# Nanobody designs against a Streptococcus bacteriocin immunity protein

Target, the bacteriocin immunity protein: MNKECHSLYRQIQLSYGNAGIRENEELSQMLLTASNQLIRSENVSLVAARLNRQLDLYLASHALKLPQAMLVLKQKLQVEAQNYRVAKVPSVMLTLFGFGKK

Starting nanobody binder (numbered sequentially, not by an antibody scheme): DVQLVESGGGLVNPGGSLRLSCAASGRTFSNAIMGWFRQAPGKEREFVVAIKSDGTTADAVSLEGRFTISRDNAKNTVYLQINSLRPEDTAVYYCASFDPSLFSSYGSVSALAYWGQGTLVTVSS

Modelled complex:
């Protein structure tokens, strides 16, 4: 794991230390997935953007509520995600991805 | 981190050609889908052309093949060649880096994209 990934990985571990988060299968699986991406030294900004998007979807389906420890993590994710944004994928690009398993 | 820096925009005559460049830095380029989009004044941002890491391309059918994307992996750069320029091609042209992971949102398919600042192309009328 490179230096760029270390800070975010540490914050994820601190969040996972909360029993309420560990007992939440959906949240804990998100944290595990992001942790594995960071261990593999994946792009830290992209890992942060992916996890931040998953938390946005979680909030939308759970009455805009997160455990306090997840709110601290979410603030860090927003900084680390930089200029990544959600974009609708054009239909021709979906064809590019969808044909013949890429 | 990812940085996308577009260049090559400017004022051109109708029928002319222009080559835009997008220099990418960071770890995103090698596996990313790179694309060009444009936004004309008062219009929504529209797709122009994209290229996968393996060199496969896709372009907007309405642009009649006048827009060609290429990539130079050694320089971490993508190019947009625009031929037979028309006044309606006047727009801000954006380079984008798309994460290949897809997800559903409100009946549409979405991806995370990193956007450049854009470069202005003006075709005189």
């Amino acid at each position: 794991m490179n230096k760029e990934c270390h800070s975010l990985y540490r914050q994820i571990q601190l969040s996972y230390g909360n029993a309420g988060i560990r007992e939440n299968e959906e949240l804990s699986q998100m944290l595990l997935t992001a942790s594995n991406q960071l261990i593999r030294s994946e792009n830290v900004s992209l890992v942060a953007a992916r996890l931040n998007r998953q938390l946005d979807l979680y909030l939308a389906s759970h009455a805009l509520k997160l455990p306090q420890a997840m709110l601290v993590l979410k603030q860090k994710l927003q900084v680390e995600a930089q200029n990544y944004r959600v974009a609708k994928v054009p239909s021709v690009m979906l064809t590019l991805f969808g044909f013949g398993k890429k | 981190d990812v940085q996308l820096v577009e260049s090559g925009g400017g004022l051109v005559n109708p029928g002319g050609s222009l080559r835009l460049s997008c220099a990418a830095s960071g770890r995103t380029f090698s596996n990313a889908i790179m694309g060009w989009f444009r936004q004309a004044p008062g219009k929504e941002r529209e797709f122009v052309v994209a290229i996968k890491s393996d060199g496969t391309t896709a372009d907007a059918v309405s642009l009649e093949g006048r827009f060609t994307i290429s990539r130079d992996n050694a320089k971490n750069t993508v190019y947009l060649q625009i031929n037979s320029l028309r006044p309606e091609d006047t727009a801000v042209y954006y380079c984008a880096s798309f994460d290949p992971s897809l997800f559903s949102s409100y009946g549409s398919v979405s991806a995370l994209a990193y956007w450049g600042q854009g470069t202005l192309v003006t075709v005189s009328s």

All structures and binding effects here were computed, and would need confirming by experiment.

## Design 1: p.Tyr114Val

The p.Tyr114Val variant was predicted to leave the binder better able to bind the target than the starting sequence. In CDR3, valine lay against target Asn83 and Tyr84 just as tyrosine had, and binder Val2 gained a backbone hydrogen bond to target Asn83. The smaller side chain may have let the binder's N-terminus settle closer. This design became the incumbent.

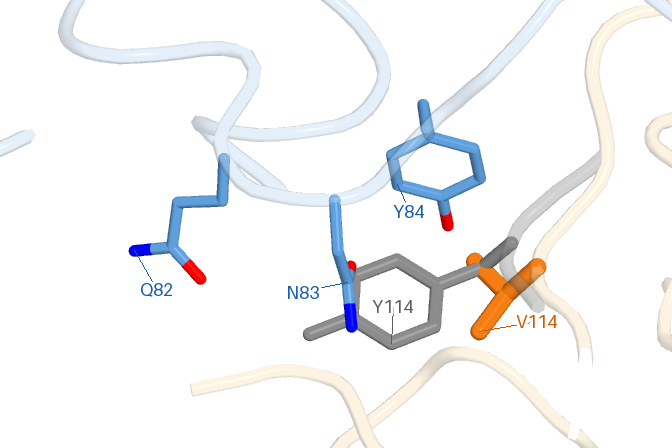
p.Tyr114Val beside target Gln82, Asn83 and Tyr84, with the old side chain gray, the new one orange and target residues blue. Here and below, any dashes link polar atoms that lie close in one sampled model; the text goes by what most predictions agree on, which may be fewer bonds.

## Design 2: p.Thr28Asn and p.Ser110Asp

Introducing p.Thr28Asn and p.Ser110Asp gave an improvement in predicted binding. In CDR3, Ser110 had only grazed target residues 86–89, whereas aspartate formed a salt bridge with target Arg53 and rested against Val86. In CDR1, Asn28 remained peripheral, brushing target Asn43, while neighbouring Arg27 gained a salt bridge to target Glu4. The new charge pairs plausibly helped, though neither substitution was tested alone. Both joined Val114 in the new incumbent.

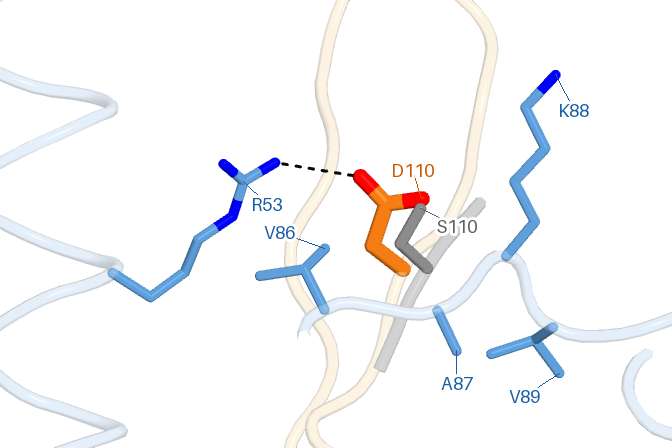
p.Ser110Asp with target Arg53 and Val86 to Val89.

## Design 3: p.Ser104Val

The binder with p.Ser104Val was a comparable hit to the incumbent in the prediction. Serine and valine alike only skimmed target Leu57, so this CDR3 position was probably too exposed for extra hydrophobic surface to pay off. The incumbent was kept.

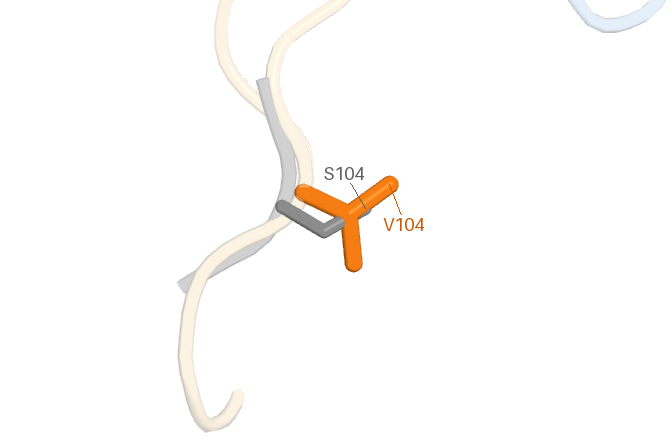
p.Ser104Val, with no target residue near enough to draw.

## Design 4: p.Ala50Thr and p.Ser101Tyr

Carrying p.Ala50Thr and p.Ser101Tyr, the binder was severely impaired in predicted binding relative to the incumbent. Ala50 in CDR2 had nestled against target Met93 and Phe97, and Ser101 in CDR3 had lightly touched target Arg50. The variant could not be placed reliably on the target. A branched, polar threonine may have crowded the hydrophobic patch, but the bulky tyrosine could also have been responsible. Neither was kept.

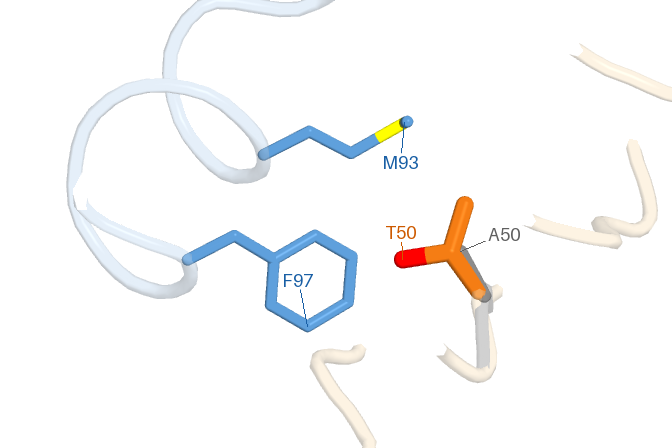
p.Ala50Thr near target Met93 and Phe97, with the variant laid onto the earlier design's pose.

## Design 5: p.Ser105Thr and p.Leu112Ser

The binder bearing p.Ser105Thr and p.Leu112Ser was predicted to engage the target far less tightly than the incumbent did. No dependable binding mode emerged. Within CDR3, Ser105 had been marginal, near target Arg53 and Leu57, while Leu112 had pressed against Ala49 and Arg50 on the same target helix. Losing leucine's hydrophobic bulk seemed the likelier cause, although it was not isolated. The incumbent stayed.

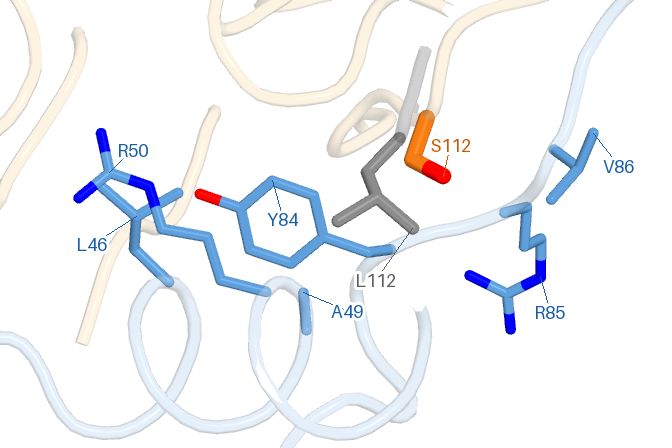
p.Leu112Ser among target Leu46, Ala49, Arg50 and Val86.

## Design 6: p.Asp110Ser and p.Val114Tyr

The complex between the target and the p.Asp110Ser, p.Val114Tyr variant was modelled as much weaker than the incumbent's. These reversions removed the salt bridge to target Arg53 and the hydrogen bond from binder Val2 to target Asn83, although binder Trp115 regained contact with target Arg85. Asn28 was still present and evidently could not sustain the earlier gains alone. Asp110 and Val114 were retained.

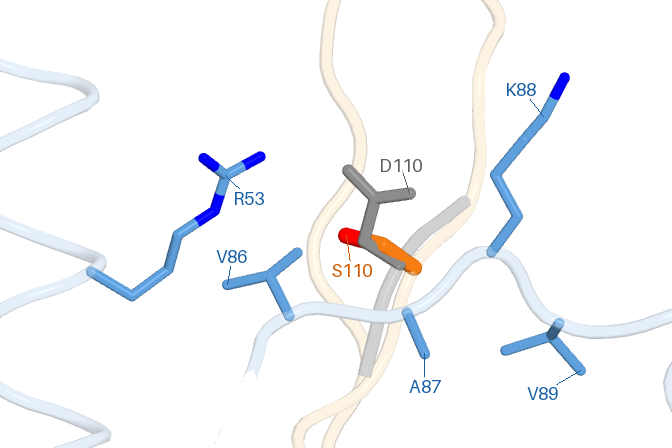
p.Asp110Ser with target Arg53 and Val86 to Val89.

## Design 7: p.Arg27His and p.Leu112Met

The p.Arg27His, p.Leu112Met variant was expected to be much less able to bind than the incumbent. His27 kept contact with target Asn43 but traded the Glu4 salt bridge for a hydrogen bond to the backbone of target Glu42. Met112 still met target Ala49, reaching Arg53 and Val86 in place of Arg50, and binder Phe103 left target Leu57. Either the lost charge or methionine's different shape could have been costly. Both were dropped.

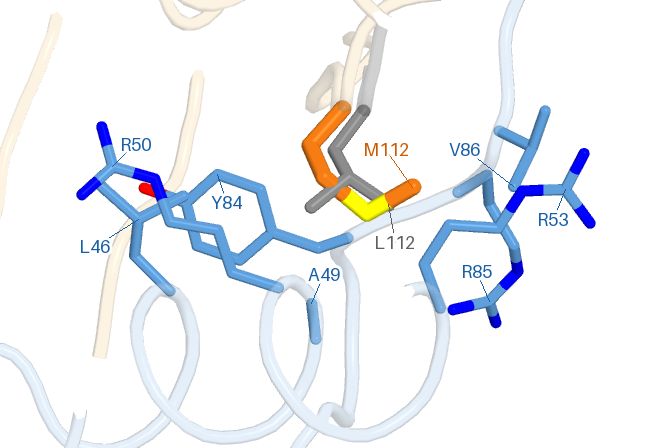
p.Leu112Met among target Ala49, Arg50, Arg53 and Val86.

## Design 8: p.Arg27Leu

Introducing p.Arg27Leu alone brought a steep decline in predicted binding. Arginine had paired with target Glu4 and leaned on Asn43, but leucine made no lasting contact. Elsewhere, binder Asp1, Phe98 and Phe103 lost their respective contacts with target Gln82, Ala87 and Arg53, while binder Leu102 and Phe103 found others. This polar edge seemed to suit a long, charged side chain, though the damage extended beyond it. Arg27 stayed.

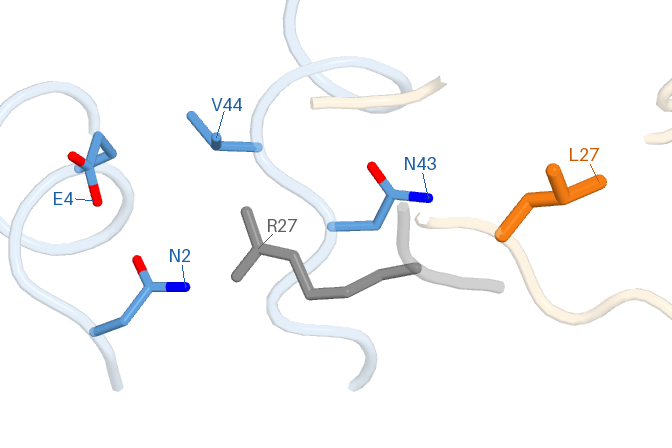
p.Arg27Leu near target Asn2, Glu4, Asn43 and Val44.

## Design 9: p.Ile33Asn and p.Ile51Phe

The binder with p.Ile33Asn and p.Ile51Phe was a far weaker predicted hit than the incumbent. Ile33 in CDR1 had lain against target Phe97 and Phe99, and asparagine held neither. Position 51 in CDR2 only brushed target Phe97 with either side chain. The binder shifted, losing the Arg27 salt bridge and the contacts of its Ala50 and Val109 with target Met93 and Leu94. A polar amide probably suited the aromatic patch poorly, though Phe51 may also have disturbed CDR2. Neither was kept.

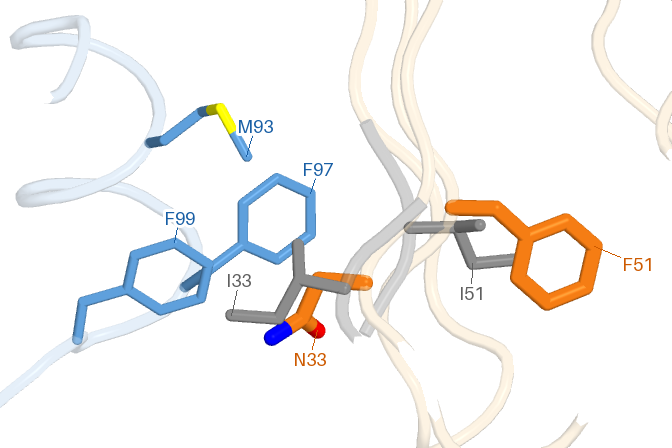
p.Ile33Asn and p.Ile51Phe near target Met93, Phe97 and Phe99.

## Design 10: p.Phe98Tyr

Carrying p.Phe98Tyr, the binder was impaired in predicted binding against the incumbent. This CDR3 ring kept its contact with target Ala87, added Val89, Met93 and Phe97, and hydrogen-bonded to the Lys88 backbone. Binder Ser101 and Leu112 also gained contacts, while binder Asp1 and Phe103 lost target Gln82 and Leu57. The contacts did not readily explain the decline, though burying a hydroxyl in hydrophobic surroundings may have carried a cost. Phe98 stayed.

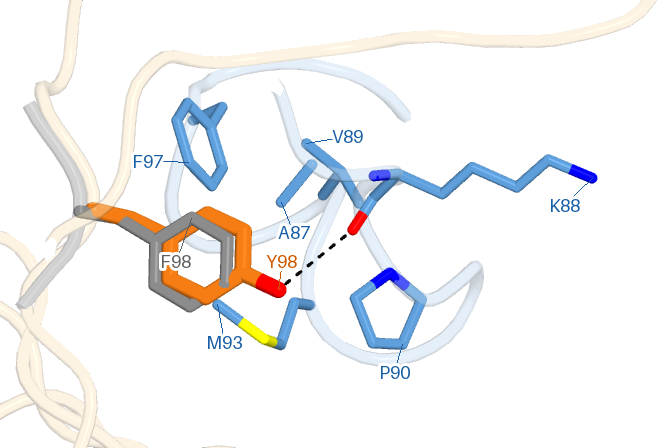
p.Phe98Tyr among target Ala87, Lys88, Val89, Met93 and Phe97.

## Design 11: p.Phe98Leu and p.Ser104Trp

The binder bearing p.Phe98Leu and p.Ser104Trp was predicted to engage the target less tightly than the incumbent did. Leucine only grazed target Ala87 and Met93, and tryptophan, like serine, hardly reached target Leu57. Binder Phe37, Phe103 and Trp115 gained contacts, but Asp1, Val2 and Arg27 lost their links to target Gln82, Asn83 and Glu4. Leucine may have underfilled the ring's space, although tryptophan's share was unknown. The incumbent remained.

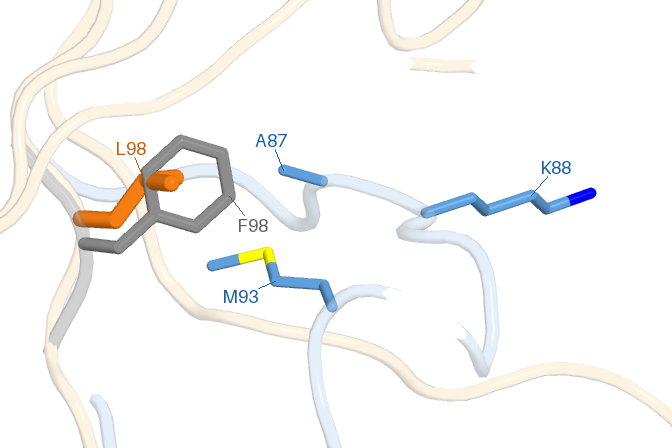
p.Phe98Leu with target Ala87, Lys88 and Met93.

## Design 12: p.Leu112Val and p.Val114Leu

The complex with the p.Leu112Val, p.Val114Leu variant was computed to be far weaker than the incumbent's. Its geometry was too uncertain to assign contacts. Valine at 112 might have fallen short of target Ala49 and Arg50, and leucine at 114 might have crowded target Asn83 and Tyr84. Staying hydrophobic at both positions was not enough, and the pair was discarded.

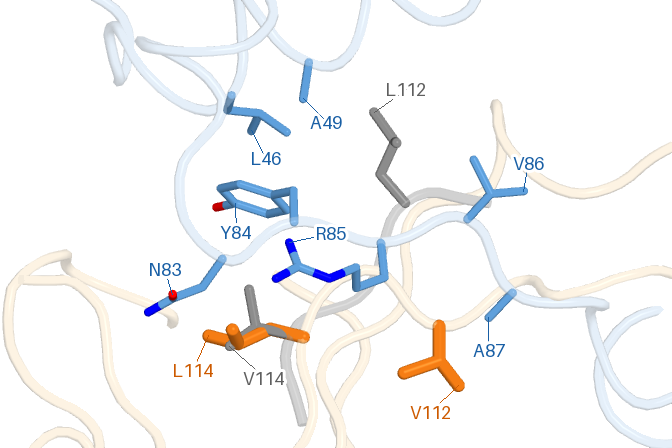
p.Leu112Val and p.Val114Leu near target Ala49, Asn83 and Tyr84, with the variant laid onto the earlier design's pose.

## Design 13: p.Tyr106Trp

The p.Tyr106Trp variant was predicted to be about as able to bind as the incumbent. Neither aromatic residue at this CDR3 position made a persistent contact with the target. The salt bridge from binder Arg27 to target Glu4 disappeared without evident cost, suggesting that this bond alone did not explain arginine's advantage over leucine. The incumbent was kept.

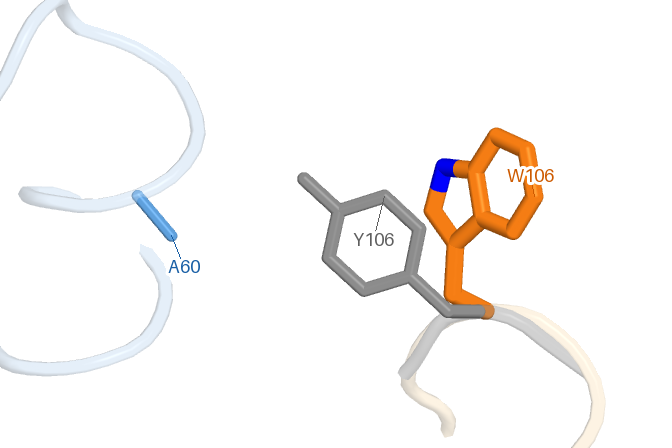
p.Tyr106Trp with target Ala60.

## Design 14: p.Ala111Val and p.Leu112Phe

Introducing p.Ala111Val and p.Leu112Phe produced a decline in predicted binding. Val111 preserved the backbone hydrogen bond to target Ala87 and added side-chain contacts with Ala87, Val89 and Phe97. Phe112 spread beyond target Ala49 and Arg50 to Leu46, Arg53 and Val86. Other contacts rearranged, with binder Val2, Phe37 and Phe103 losing target Asn83, Pro90 and Arg53 respectively. The added bulk may have displaced the surrounding interface. Neither substitution was kept.

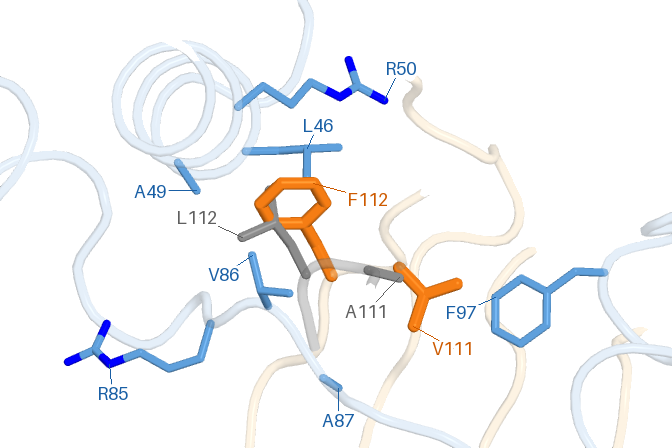
p.Ala111Val and p.Leu112Phe among target Leu46, Ala49, Arg50, Val86, Ala87 and Phe97.

## Design 15: p.Asp110Glu

The binder with p.Asp110Glu was, by prediction, a hit comparable to the incumbent. Glutamate maintained both the salt bridge to target Arg53 and the contact with Val86. Negative charge therefore appeared to matter more here than exact length, perhaps because arginine was flexible enough to meet either acid. Asp110 stayed.

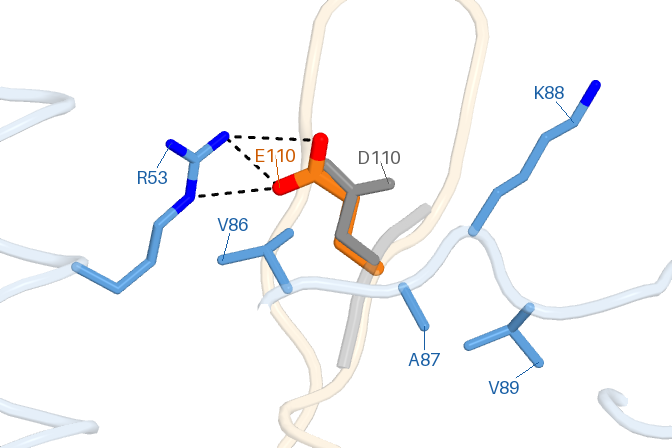
p.Asp110Glu with target Arg53 and Val86 to Val89.

## Design 16: p.Ala111Tyr and p.Leu112Glu

Carrying p.Ala111Tyr and p.Leu112Glu, the binder was greatly impaired in predicted binding relative to the incumbent. No credible arrangement of the complex was found. Tyrosine may have been too large where Ala111 had paired with the backbone of target Ala87. Glutamate put a charge where leucine had covered target Ala49 and Arg50, and the nearby arginines evidently did not rescue the pair. Both were dropped.

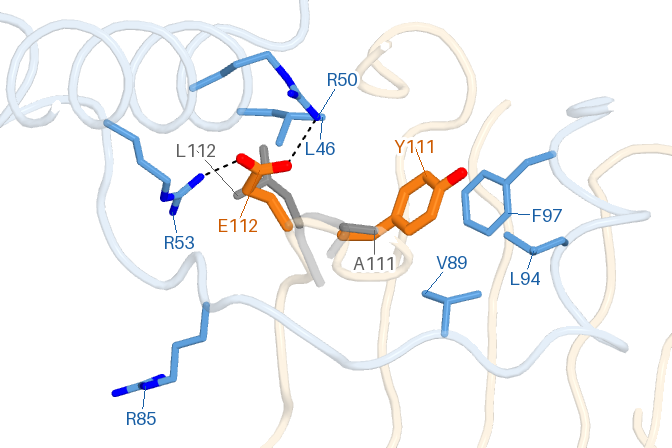
p.Ala111Tyr and p.Leu112Glu near target Leu46, Arg50, Arg53, Val89 and Phe97.

## Design 17: p.Ala111Gly and p.Ala113Gln

The binder bearing p.Ala111Gly and p.Ala113Gln was expected to engage the target much less tightly than the incumbent did. Its position on the target was unresolved. The two alanines had made backbone hydrogen bonds to Ala87 and Arg85 of the target's strand. Glycine's flexibility, glutamine's bulk or both could have upset that pairing. The incumbent stayed.

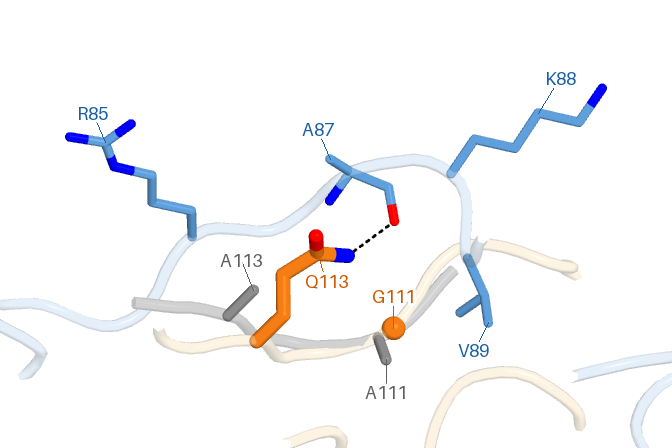
p.Ala111Gly and p.Ala113Gln beside target Arg85, Ala87, Lys88 and Val89.

## Design 18: p.Phe103Ile

The complex between the target and the p.Phe103Ile variant was modelled as less tight than the incumbent's. The CDR3 phenylalanine had spanned Arg50, Arg53 and Leu57 along the target helix, whereas isoleucine reached only Arg53. A broad, flat ring probably covered the leucine and the arginines' aliphatic stems better. Phe103 was retained.

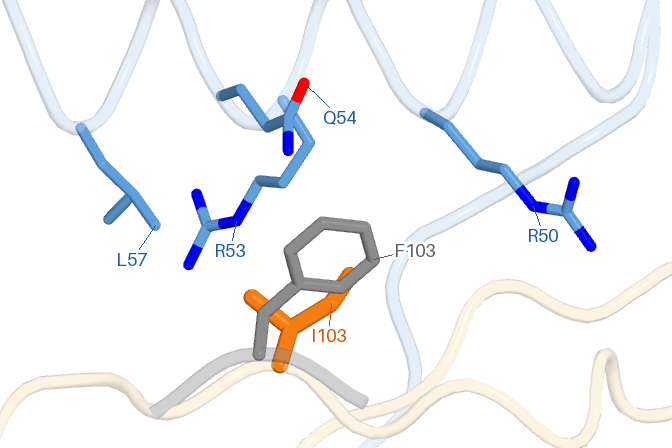
p.Phe103Ile with target Arg50, Arg53, Gln54 and Leu57.

## Design 19: p.Asn28Asp and p.Ser101His

The p.Asn28Asp, p.Ser101His variant was predicted to bind about as well as the incumbent. Asp28 gave up a faint contact with target Asn43, and His101 merely skirted target Arg50, as serine had. Both positions seemed peripheral, and the tolerance of histidine hinted that Thr50 might have been the greater burden in design 4. The incumbent was unchanged.

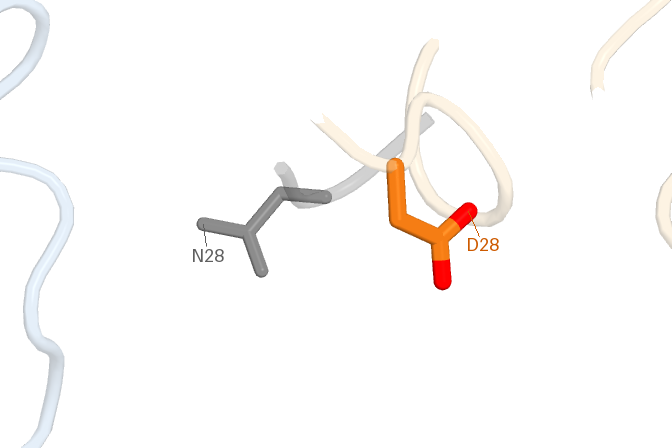
p.Asn28Asp, with the old binder laid onto the new pose and no target residue near enough to draw.

## The final design

Design 2 was the best overall, carrying p.Thr28Asn, p.Ser110Asp and p.Tyr114Val. Its predicted binding was far better than the starting nanobody's, with moderate confidence in the modelled interface.

Final sequence: DVQLVESGGGLVNPGGSLRLSCAASGRNFSNAIMGWFRQAPGKEREFVVAIKSDGTTADAVSLEGRFTISRDNAKNTVYLQINSLRPEDTAVYYCASFDPSLFSSYGSVDALAVWGQGTLVTVSS

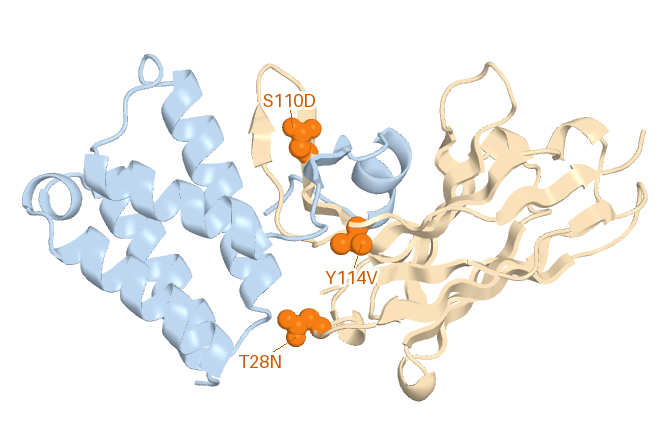
The whole final complex, with the target pale blue, the binder pale orange and side chains differing from the start as orange spheres.

## What the predictions favored

The predictions favored a CDR3 running alongside the target's strand, with binder Val109, Ala111 and Ala113 making backbone hydrogen bonds to target Val89, Ala87 and Arg85. Around this pairing they preferred alanine at 111 and 113, leucine at 112, phenylalanine at 98, and valine over tyrosine at 114. Every replacement at 111–113 fared worse, although each came with a second substitution.

The arginine-bearing target helix suited an acid at binder position 110 for Arg53 and phenylalanine at 103, with binder Asp99 pairing with target Arg50. The target's hydrophobic stretch from Pro90 to Phe99 was covered by nonpolar binder residues, including Ile33, Phe37, Phe47 and Ala50. Arginine was preferred at binder position 27, while positions 28, 101, 104 and 106 tolerated some change without gain.

The changes to avoid, on these predictions, were polar groups facing the hydrophobic patch, resized side chains along the paired strand, and loss of Arg27 or the Phe103 ring. Extra contacts from a larger residue were no guarantee of better predicted binding.